# Substitutions in an antibody Fv against a bacterial cupin

The starting design was an antibody Fv modelled against a bacterial cupin type-2 domain-containing protein, with both chains meeting a surface made largely of loops. All structures and effects on binding described here came from computation rather than experiment.

Target sequence: MVSETRLFPVADFIQPSEDLPIRSVVLETPESVIVVWYVNPGQEIAAHVHPYGQDTWTILSGTADYFQGNGIVSRIKTNDIAVAKPNQVHGARTVGNSPFIFVSVVAPGGAGYALADK

Starting design: VH: QVELVQSGAEVKKPGESLKISCKGSGYSLSDSAFGWVRQAPGKGLEWMGEIRLDKLKTEYSPSFQGQVTISADKSISTAYLQWSSLKASDTAMYYCARIVYLYFHFEYWGQGTLVTVSS VL: DIALTQPASVSGSPGQSITISCTGTSSDVRNLNFLSWYQQHPGKAPKLMIYEARQLPSGVSNRFSGSKSGNTASLTISGLQAEDEADYYCSSYVPKQKIYVFGGGTKLTVL

Modelled complex:
């Protein structure tokens, strides 16, 4: 009777926070975890790795400094795609006065994590 | 490896002050957040508050706001929990724990500090 | 009020599977994406068993698994062993209030 939900408006998953950015899960399956991030000016996603998966970011709005480990930082912005393969360091700090908004797809599910230095 | 080592057990009288500590060591701890969790004898776990070491920003549970002071010394990766005037009801085990903001959980825990407040 | 409700106790026999529930009482915890599970043996510090409702940390036996449906998260222990006898707590971050809440705890007895 009821069909499976297959369309997920990003706006429904936006979770602004005054202090710490929120990992807003859209969908989790064995194949991947889809997350929306909304990162206000002055906020940061801590540098980390996924030992058993890839994290692909598609930037929807705003600008950030993208941490790659070993002090390597690249500016990323709207319409960029950033890829962290297994054990590649990634994180971000929002730049400017507008929120940094992106979709993260971590594949496969159960990719794990470890905190890392930027 | 990450390790959290807390100060030793305390036996105090009502009205006395107390400051207990939690020292972190290991990878990435200098940018960590420390939470304090109380467990009264025979009772469950209660989150008291936290401090982030990057800007020394604190957050308190409404139940503990104004009852304790959470502070830290970033240079030695140590968090503190402090009472200006202990009550008998402060008798409990106090744990510190490392908070991981990526997933909002308590990844590593100290061994606990038992505080006993009695006449 | 923001609370996580757990049964006070559960029991099972060695080799069986058991499930411990954790139910959020408000919309602020209903999606359970910030939910974690902790095991505590008597006199010991809690240990992280599950994070993000379903994820198994390195070094935790895969006999432990997490799930969620609606406002309820579940911790399942398969192949129950005597060493699993402990107290189990769920916890969730609550972004609106910037606090963490713990469930009341569940005592697991292995008979």
């Amino acid at each position: 009777m009821v069909s499976e939900t297959r369309l997920f408006p990003v706006a429904d998953f936006i979770q602004p926070s005054e202090d710490l950015p929120i990992r807003s899960v859209v969908l989790e399956t064995p194949e991947s975890v889809i997350v929306v991030w909304y990162v206000n000016p002055g906020q940061e996603i801590a540098a980390h790795v996924h030992p058993y998966g890839q994290d692909t970011w598609t930037i929807l709005s705003g600008t950030a400094d993208y941490f790659q480990g070993n002090g390597i930082v690249s500016r990323i912005k709207t319409n960029d795609i950033a890829v962290a393969k297994p054990n590649q360091v990634h994180g971000a700090r929002t730049v400017g006065n507008s929120p940094f908004i992106f979709v993260s797809v971590v594949a496969p599910g159960g990719a794990g994590y470890a905190l890392a230095d930027k | 490896q990450v390790e959290l080592v807390q100060s030793g057990a305390e036996v105090k009288k009502p009205g006395e002050s107390l400051k207990i500590s939690c020292k972190g060591s290991g990878y990435s701890l200098s940018d960590s957040a420390f939470g304090w969790v109380r467990q009264a004898p025979g009772k469950g776990l209660e989150w008291m508050g936290e401090i982030r070491l990057d800007k020394l920003k604190t957050e308190y549970s409404p139940s503990f706001q104004g009852q304790v002071t959470i502070s830290a010394d970033k240079s030695i990766s140590t968090a503190y929990l402090q009472w200006s005037s202990l009550k008998a009801s402060d008798t409990a085990m106090y744990y510190c724990a490392r908070i991981v903001y990526l997933y909002f959980h308590f990844e590593y825990w100290g061994q606990g500090t038992l505080v006993t407040v009695s006449s | 009020d923001i609370a996580l409700t757990q049964p006070a106790s559960v029991s099972g026999s060695p080799g069986q599977s058991i499930t411990i529930s954790c139910t959020g009482t408000s919309s602020d915890v209903r999606n359970l994406n910030f939910l974690s599970w902790y095991q505590q043996h008597p006199g010991k510090a809690p240990k992280l068993m599950i994070y993000e409702a379903r994820q198994l940390p390195s070094g935790v036996s895969n006999r432990f698994s997490g799930s969620k449906s609606g406002n309820t998260a579940s911790l399942t222990i398969s192949g129950l062993q005597a060493e699993d006898e402990a107290d189990y707590y769920c916890s969730s971050y609550v972004p609106k209030q910037k606090i963490y809440v713990f469930g009341g705890g569940t005592k697991l007895t292995v008979l």

Residues are numbered sequentially along each chain, and binder residues are marked heavy or light. Heavy CDR-H3 lay across target L20, I22, R23, H48, Y113 and L115, while heavy R52 and K57 formed salt bridges with target D19. The light chain rested against target I22, V25 and Y113 and paired with the charges of target E18, R23 and E28.

## Trial 1: light E52->R and Y93->T

Light E52->R with Y93->T was predicted to be severely damaging, and the starting design remained the working design. Light E52 in CDR-L2 had formed a salt bridge with target R23, whereas light Y93 in CDR-L3 had only grazed target I22. The variant could not be placed reliably. Repulsion between two arginines was a plausible cause, although neither substitution was tested alone.

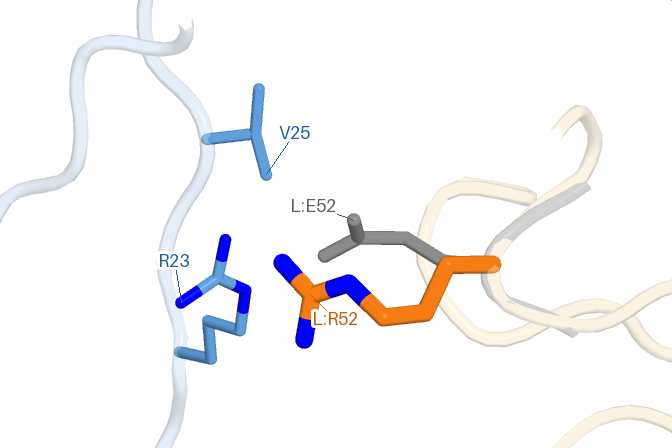
Light E52->R, laid onto the earlier pose near target R23 and V25, with the old side chain gray, the new one orange and target residues blue. The close-ups each come from a single predicted structure, whose polar contacts are dashed; the discussion ignores those that don't recur across predictions.

## Trial 2: light P95->V and Y100->W

The variant carrying light P95->V and Y100->W ranked higher and became the working design. Within CDR-L3, valine lay against target I22 as proline had, and neither aromatic residue at light 100 touched the target consistently. The contacts did not explain the gain, which could not be assigned to either substitution.

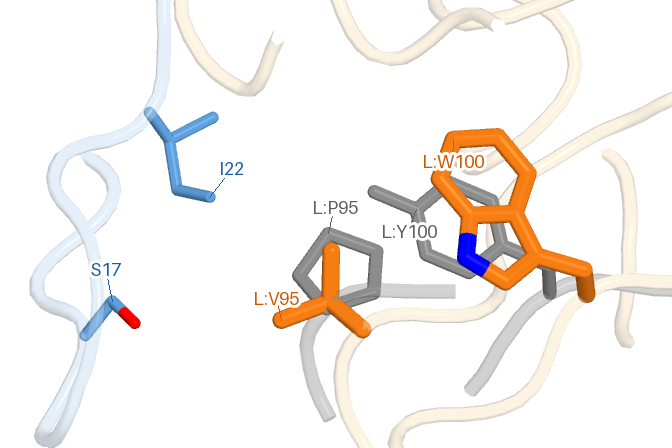
Light P95->V and Y100->W, with target S17 and I22.

## Trial 3: heavy V100->L

Heavy V100->L was predicted to be deleterious and was dropped. Both side chains at this CDR-H3 position met target Y113 and L115. However, heavy H105 lost its packing against target Y113, and target D19 lost its salt bridge to heavy R52 while gaining one to light K98. The longer leucine may have shifted the surrounding interface.

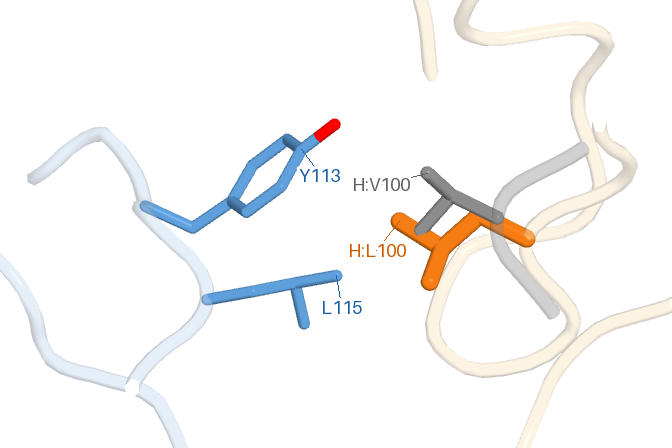
Heavy V100->L beside target Y113 and L115.

## Trial 4: light P57->M

Light P57->M was predicted to be beneficial and was carried forward. Proline at this CDR-L2 position had made no stable contact, whereas methionine just reached target Y113. Its flexible, nonpolar side chain may have helped to enclose the ring, though removing proline could also have relaxed the loop.

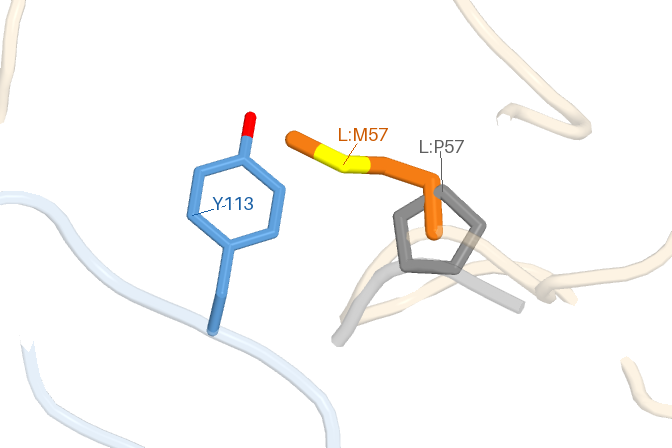
Light P57->M, with target Y113.

## Trial 5: heavy H105->I

With heavy H105->I, the Fv was expected to be a stronger binder, and the substitution was kept. In CDR-H3, isoleucine gave up histidine's hydrogen bond to target Y113 but still packed against that residue. Elsewhere, heavy S28 gained contact with target L115 and A116, including a hydrogen bond to the A116 backbone. Better nonpolar cover of the tyrosine, the new serine contacts, or both may have accounted for the gain.

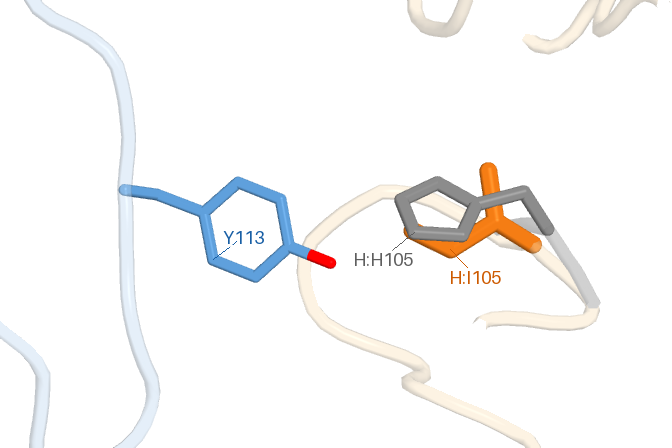
Heavy H105->I beside target Y113.

## Trial 6: light N31->R

Light N31->R was predicted to be neutral and was not adopted. The CDR-L1 asparagine had brushed target Q15, and arginine found no lasting partner. Heavy S28 also left target L115, and light N33 left target V25, suggesting that these contacts contributed little.

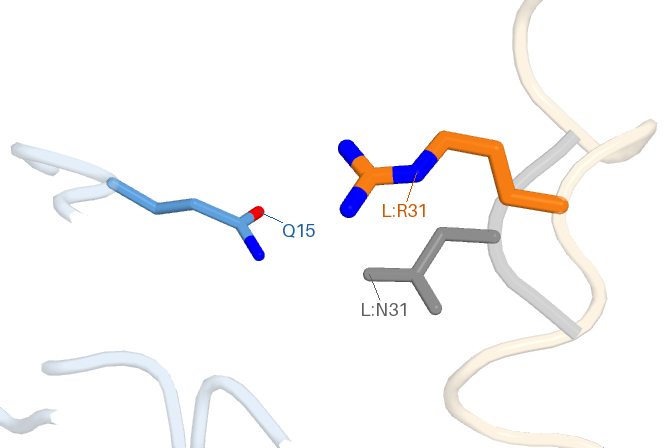
Light N31->R, with target Q15.

## Trial 7: heavy I105->N and light V95->P

Combining heavy I105->N with light V95->P gave a variant that ranked lower and was set aside. Asparagine hydrogen-bonded to target Y113 in place of isoleucine's packing, and the restored proline still met target I22. Heavy S28 lost its hold on target L115 and A116, although heavy V100 and Y103 gained interactions with target Y113 and R23, respectively. The result fitted a preference for nonpolar packing at heavy 105, but the proline could also have contributed.

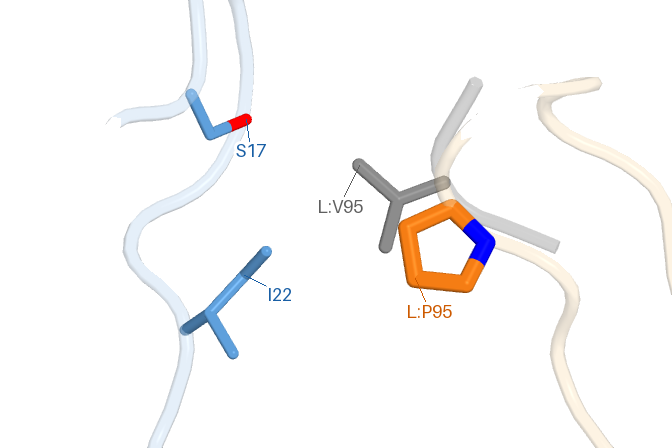
Light V95->P, with target S17 and I22.

## Trial 8: heavy S28->G

Heavy S28->G was predicted to be tolerated, leaving the working design unchanged. The CDR-H1 serine's contacts with target L115 and A116 gave way to a backbone hydrogen bond with target D117, and light N33 lost contact with target V25. The new bond may have compensated, or the lost contacts may have mattered little.

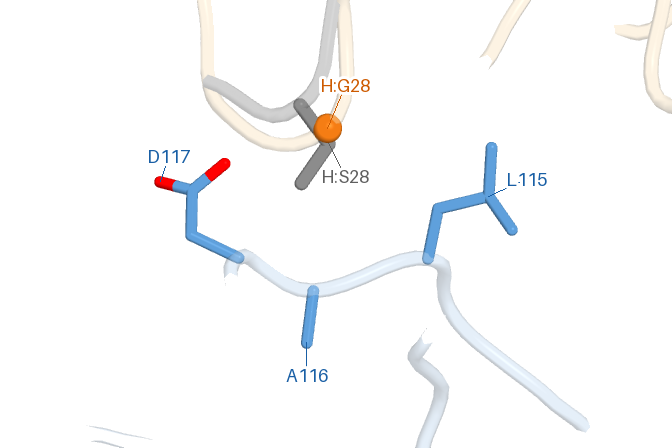
Heavy S28->G near target L115, A116 and D117.

## Trial 9: light V95->W

Light V95->W was expected to give a weaker binder and was not retained. Tryptophan kept the contact with target I22 and added one with target S17, but heavy S28 parted from target L115 and A116. The bulky ring may have altered how the whole Fv sat, offsetting its extra local packing.

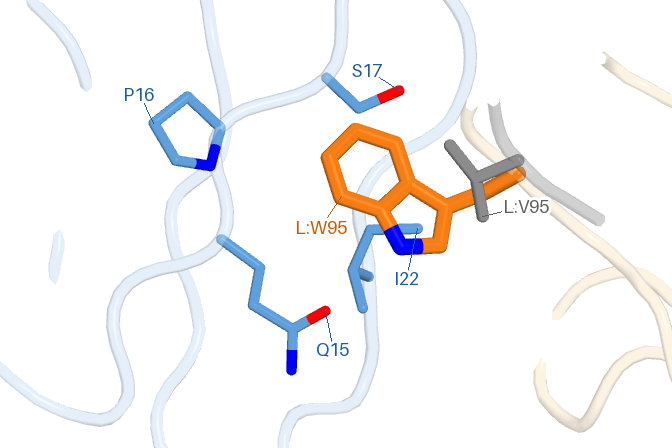
Light V95->W among target Q15, P16, S17 and I22.

## Trial 10: heavy Y103->K

Heavy Y103->K ranked far lower, so tyrosine stayed. This CDR-H3 ring had lain against both target R23 and Y113, and no dependable pose emerged for the variant. Lysine probably lacked the flat surface needed there, and it would have brought a positive charge near the arginine.

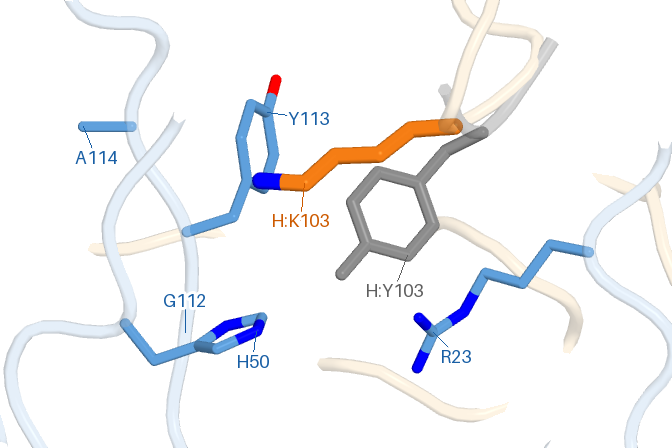
Heavy Y103->K, laid onto the earlier pose near target R23, H50 and Y113.

## Trial 11: heavy V100->M and light N33->F

Together, heavy V100->M and light N33->F were predicted to be strongly deleterious and were discarded. Methionine touched target Y113 as well as L115, by then valine's only packing partner. In CDR-L1, phenylalanine lost asparagine's contact with target V25 and only skimmed target Q15. Heavy S28 also lost its contacts. As with leucine, a longer side chain at heavy 100 may have fitted poorly, but its share of the loss was unknown.

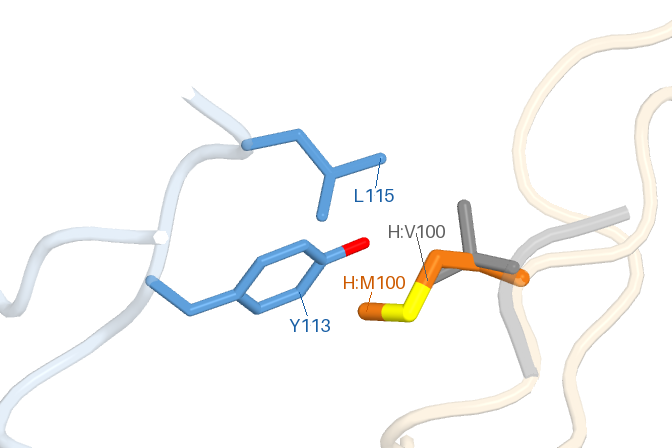
Heavy V100->M beside target Y113 and L115.

## Trial 12: heavy L102->V and E107->I

The CDR-H3 pair heavy L102->V and E107->I ranked far below the working design and was dropped. Leucine had reached target W37 and H48, while glutamate had both packed against and hydrogen-bonded to target Y113. The variant's placement was uncertain. Valine's shorter reach and isoleucine's lack of a side-chain hydrogen-bond acceptor were both possible causes.

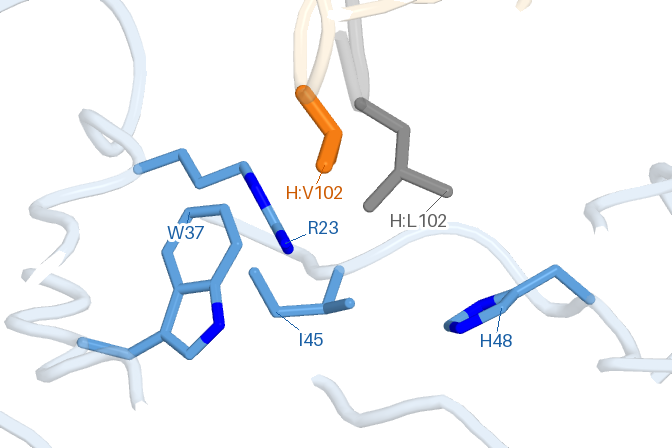
Heavy L102->V, with target R23, W37, I45 and H48.

## Trial 13: heavy Y101->H and light V95->G

Heavy Y101->H with light V95->G was predicted to be damaging, and neither was kept. In CDR-H3, histidine preserved tyrosine's contact with target L20, but glycine no longer reached target I22. Lost nonpolar packing at light 95 offered one explanation, though the smaller, more polar histidine might also have suited the target leucine less well.

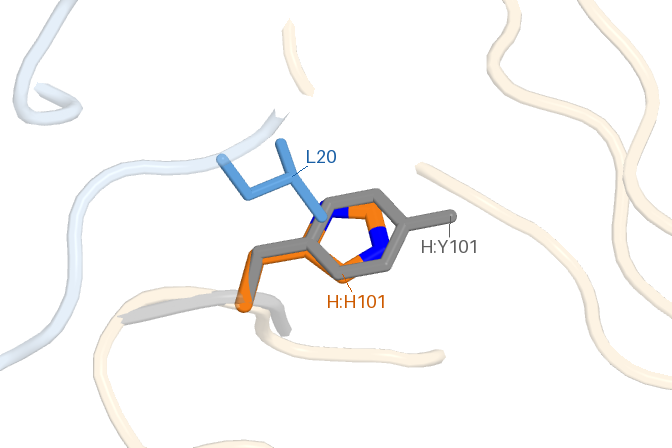
Heavy Y101->H beside target L20.

## Trial 14: light Q97->E

Light Q97->E ranked about level with the working design and was not taken up. Neither residue at this CDR-L3 position engaged the target steadily, so the added negative charge presumably had little to attract or repel.

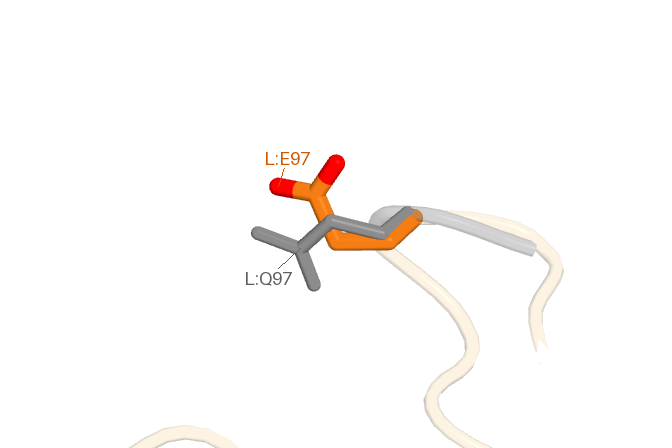
Light Q97->E, with no target residue close enough to be drawn.

## Trial 15: heavy D31->W

The predicted effect of heavy D31->W was neutral, and aspartate was retained. In CDR-H1, it had sat near the like charge of target E44, whereas tryptophan rested on target L115. Removing a repulsion and adding nonpolar contact would ordinarily help, and the contacts did not explain the lack of gain.

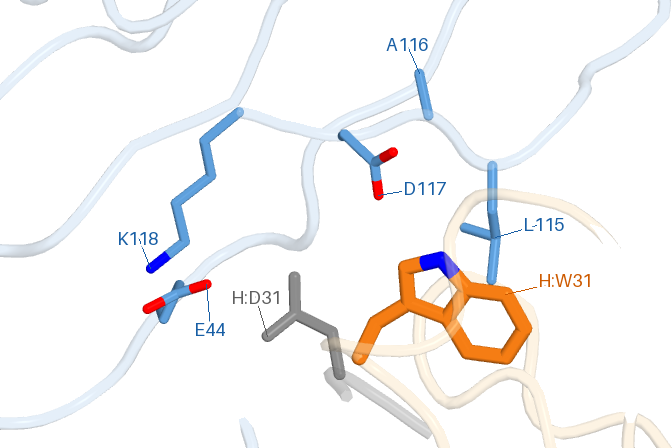
Heavy D31->W, with target E44 and L115 through K118.

## Trial 16: heavy Y103->G

Heavy Y103->G was expected to yield a much weaker binder and was rejected. Glycine removed the ring that had spanned target R23 and Y113, and the Fv could not be positioned with confidence. Since glycine and lysine both fared badly, loss of the tyrosine was a likelier common cause than charge alone.

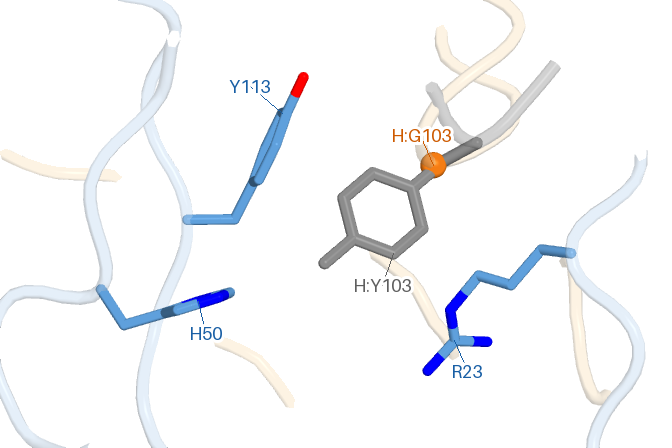
Heavy Y103->G, with target R23, H50 and Y113.

## Trial 17: light Y51->D

Light Y51->D was predicted to be highly damaging and was not kept. This framework tyrosine had packed against target Y113, to which aspartate offered a hydrogen bond instead. Light Q55 gained contact with target G110, but packing was lost between heavy F104 and target L20, and between heavy S28 and target L115 and A116. A small charged group apparently could not replace the aromatic surface.

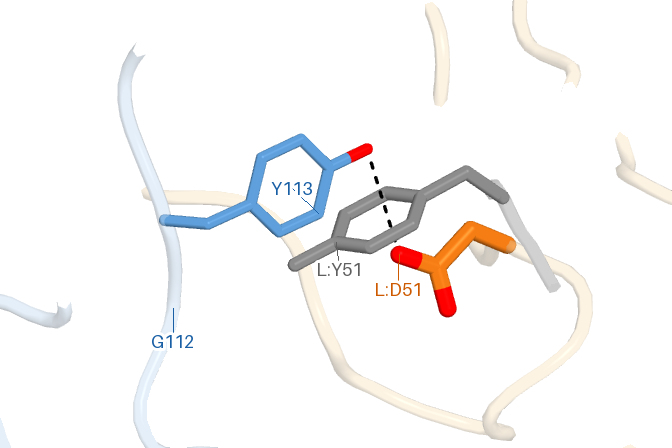
Light Y51->D beside target G112 and Y113.

## Final design: light P57->M, P95->V and Y100->W with heavy H105->I

The best design combined the substitutions from trials 2, 4 and 5. It ranked far higher than the starting design, and its interface was predicted with confidence.

Final sequence: VH: QVELVQSGAEVKKPGESLKISCKGSGYSLSDSAFGWVRQAPGKGLEWMGEIRLDKLKTEYSPSFQGQVTISADKSISTAYLQWSSLKASDTAMYYCARIVYLYFIFEYWGQGTLVTVSS VL: DIALTQPASVSGSPGQSITISCTGTSSDVRNLNFLSWYQQHPGKAPKLMIYEARQLMSGVSNRFSGSKSGNTASLTISGLQAEDEADYYCSSYVVKQKIWVFGGGTKLTVL

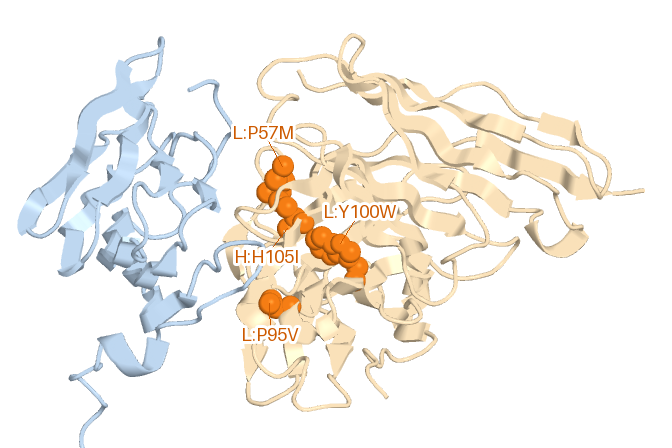
The final complex, with the target pale blue, the binder pale orange and the substituted side chains as orange spheres.

## What the predictions favored

The predictions favored nonpolar and aromatic packing around target Y113: tyrosines at heavy 103 and light 51, isoleucine at heavy 105 and methionine at light 57. Compact valines suited heavy 100, against target L115, and light 95, against target I22. Heavy Y101 and F104 covered target L20, and heavy L102 reached target W37 and H48, although their separate contributions were not established.

Polar contacts completed the favored interface. Light E52 paired with target R23, light R54 with target E28, and heavy R52 and K57 with target D19, while heavy E107 hydrogen-bonded to target Y113. None of these was tested alone. Heavy 28 and 31 and light 31 and 97 each tolerated the one substitution tried.

The predictions argued against removing the rings at heavy 103 or light 51, enlarging the valines at heavy 100 or light 95, and trading packing on target Y113 for a hydrogen bond. Less directly, paired substitutions cautioned against reversing the charge facing target R23, stripping the side chain from light 95, and shortening heavy L102 while removing the acid of heavy E107.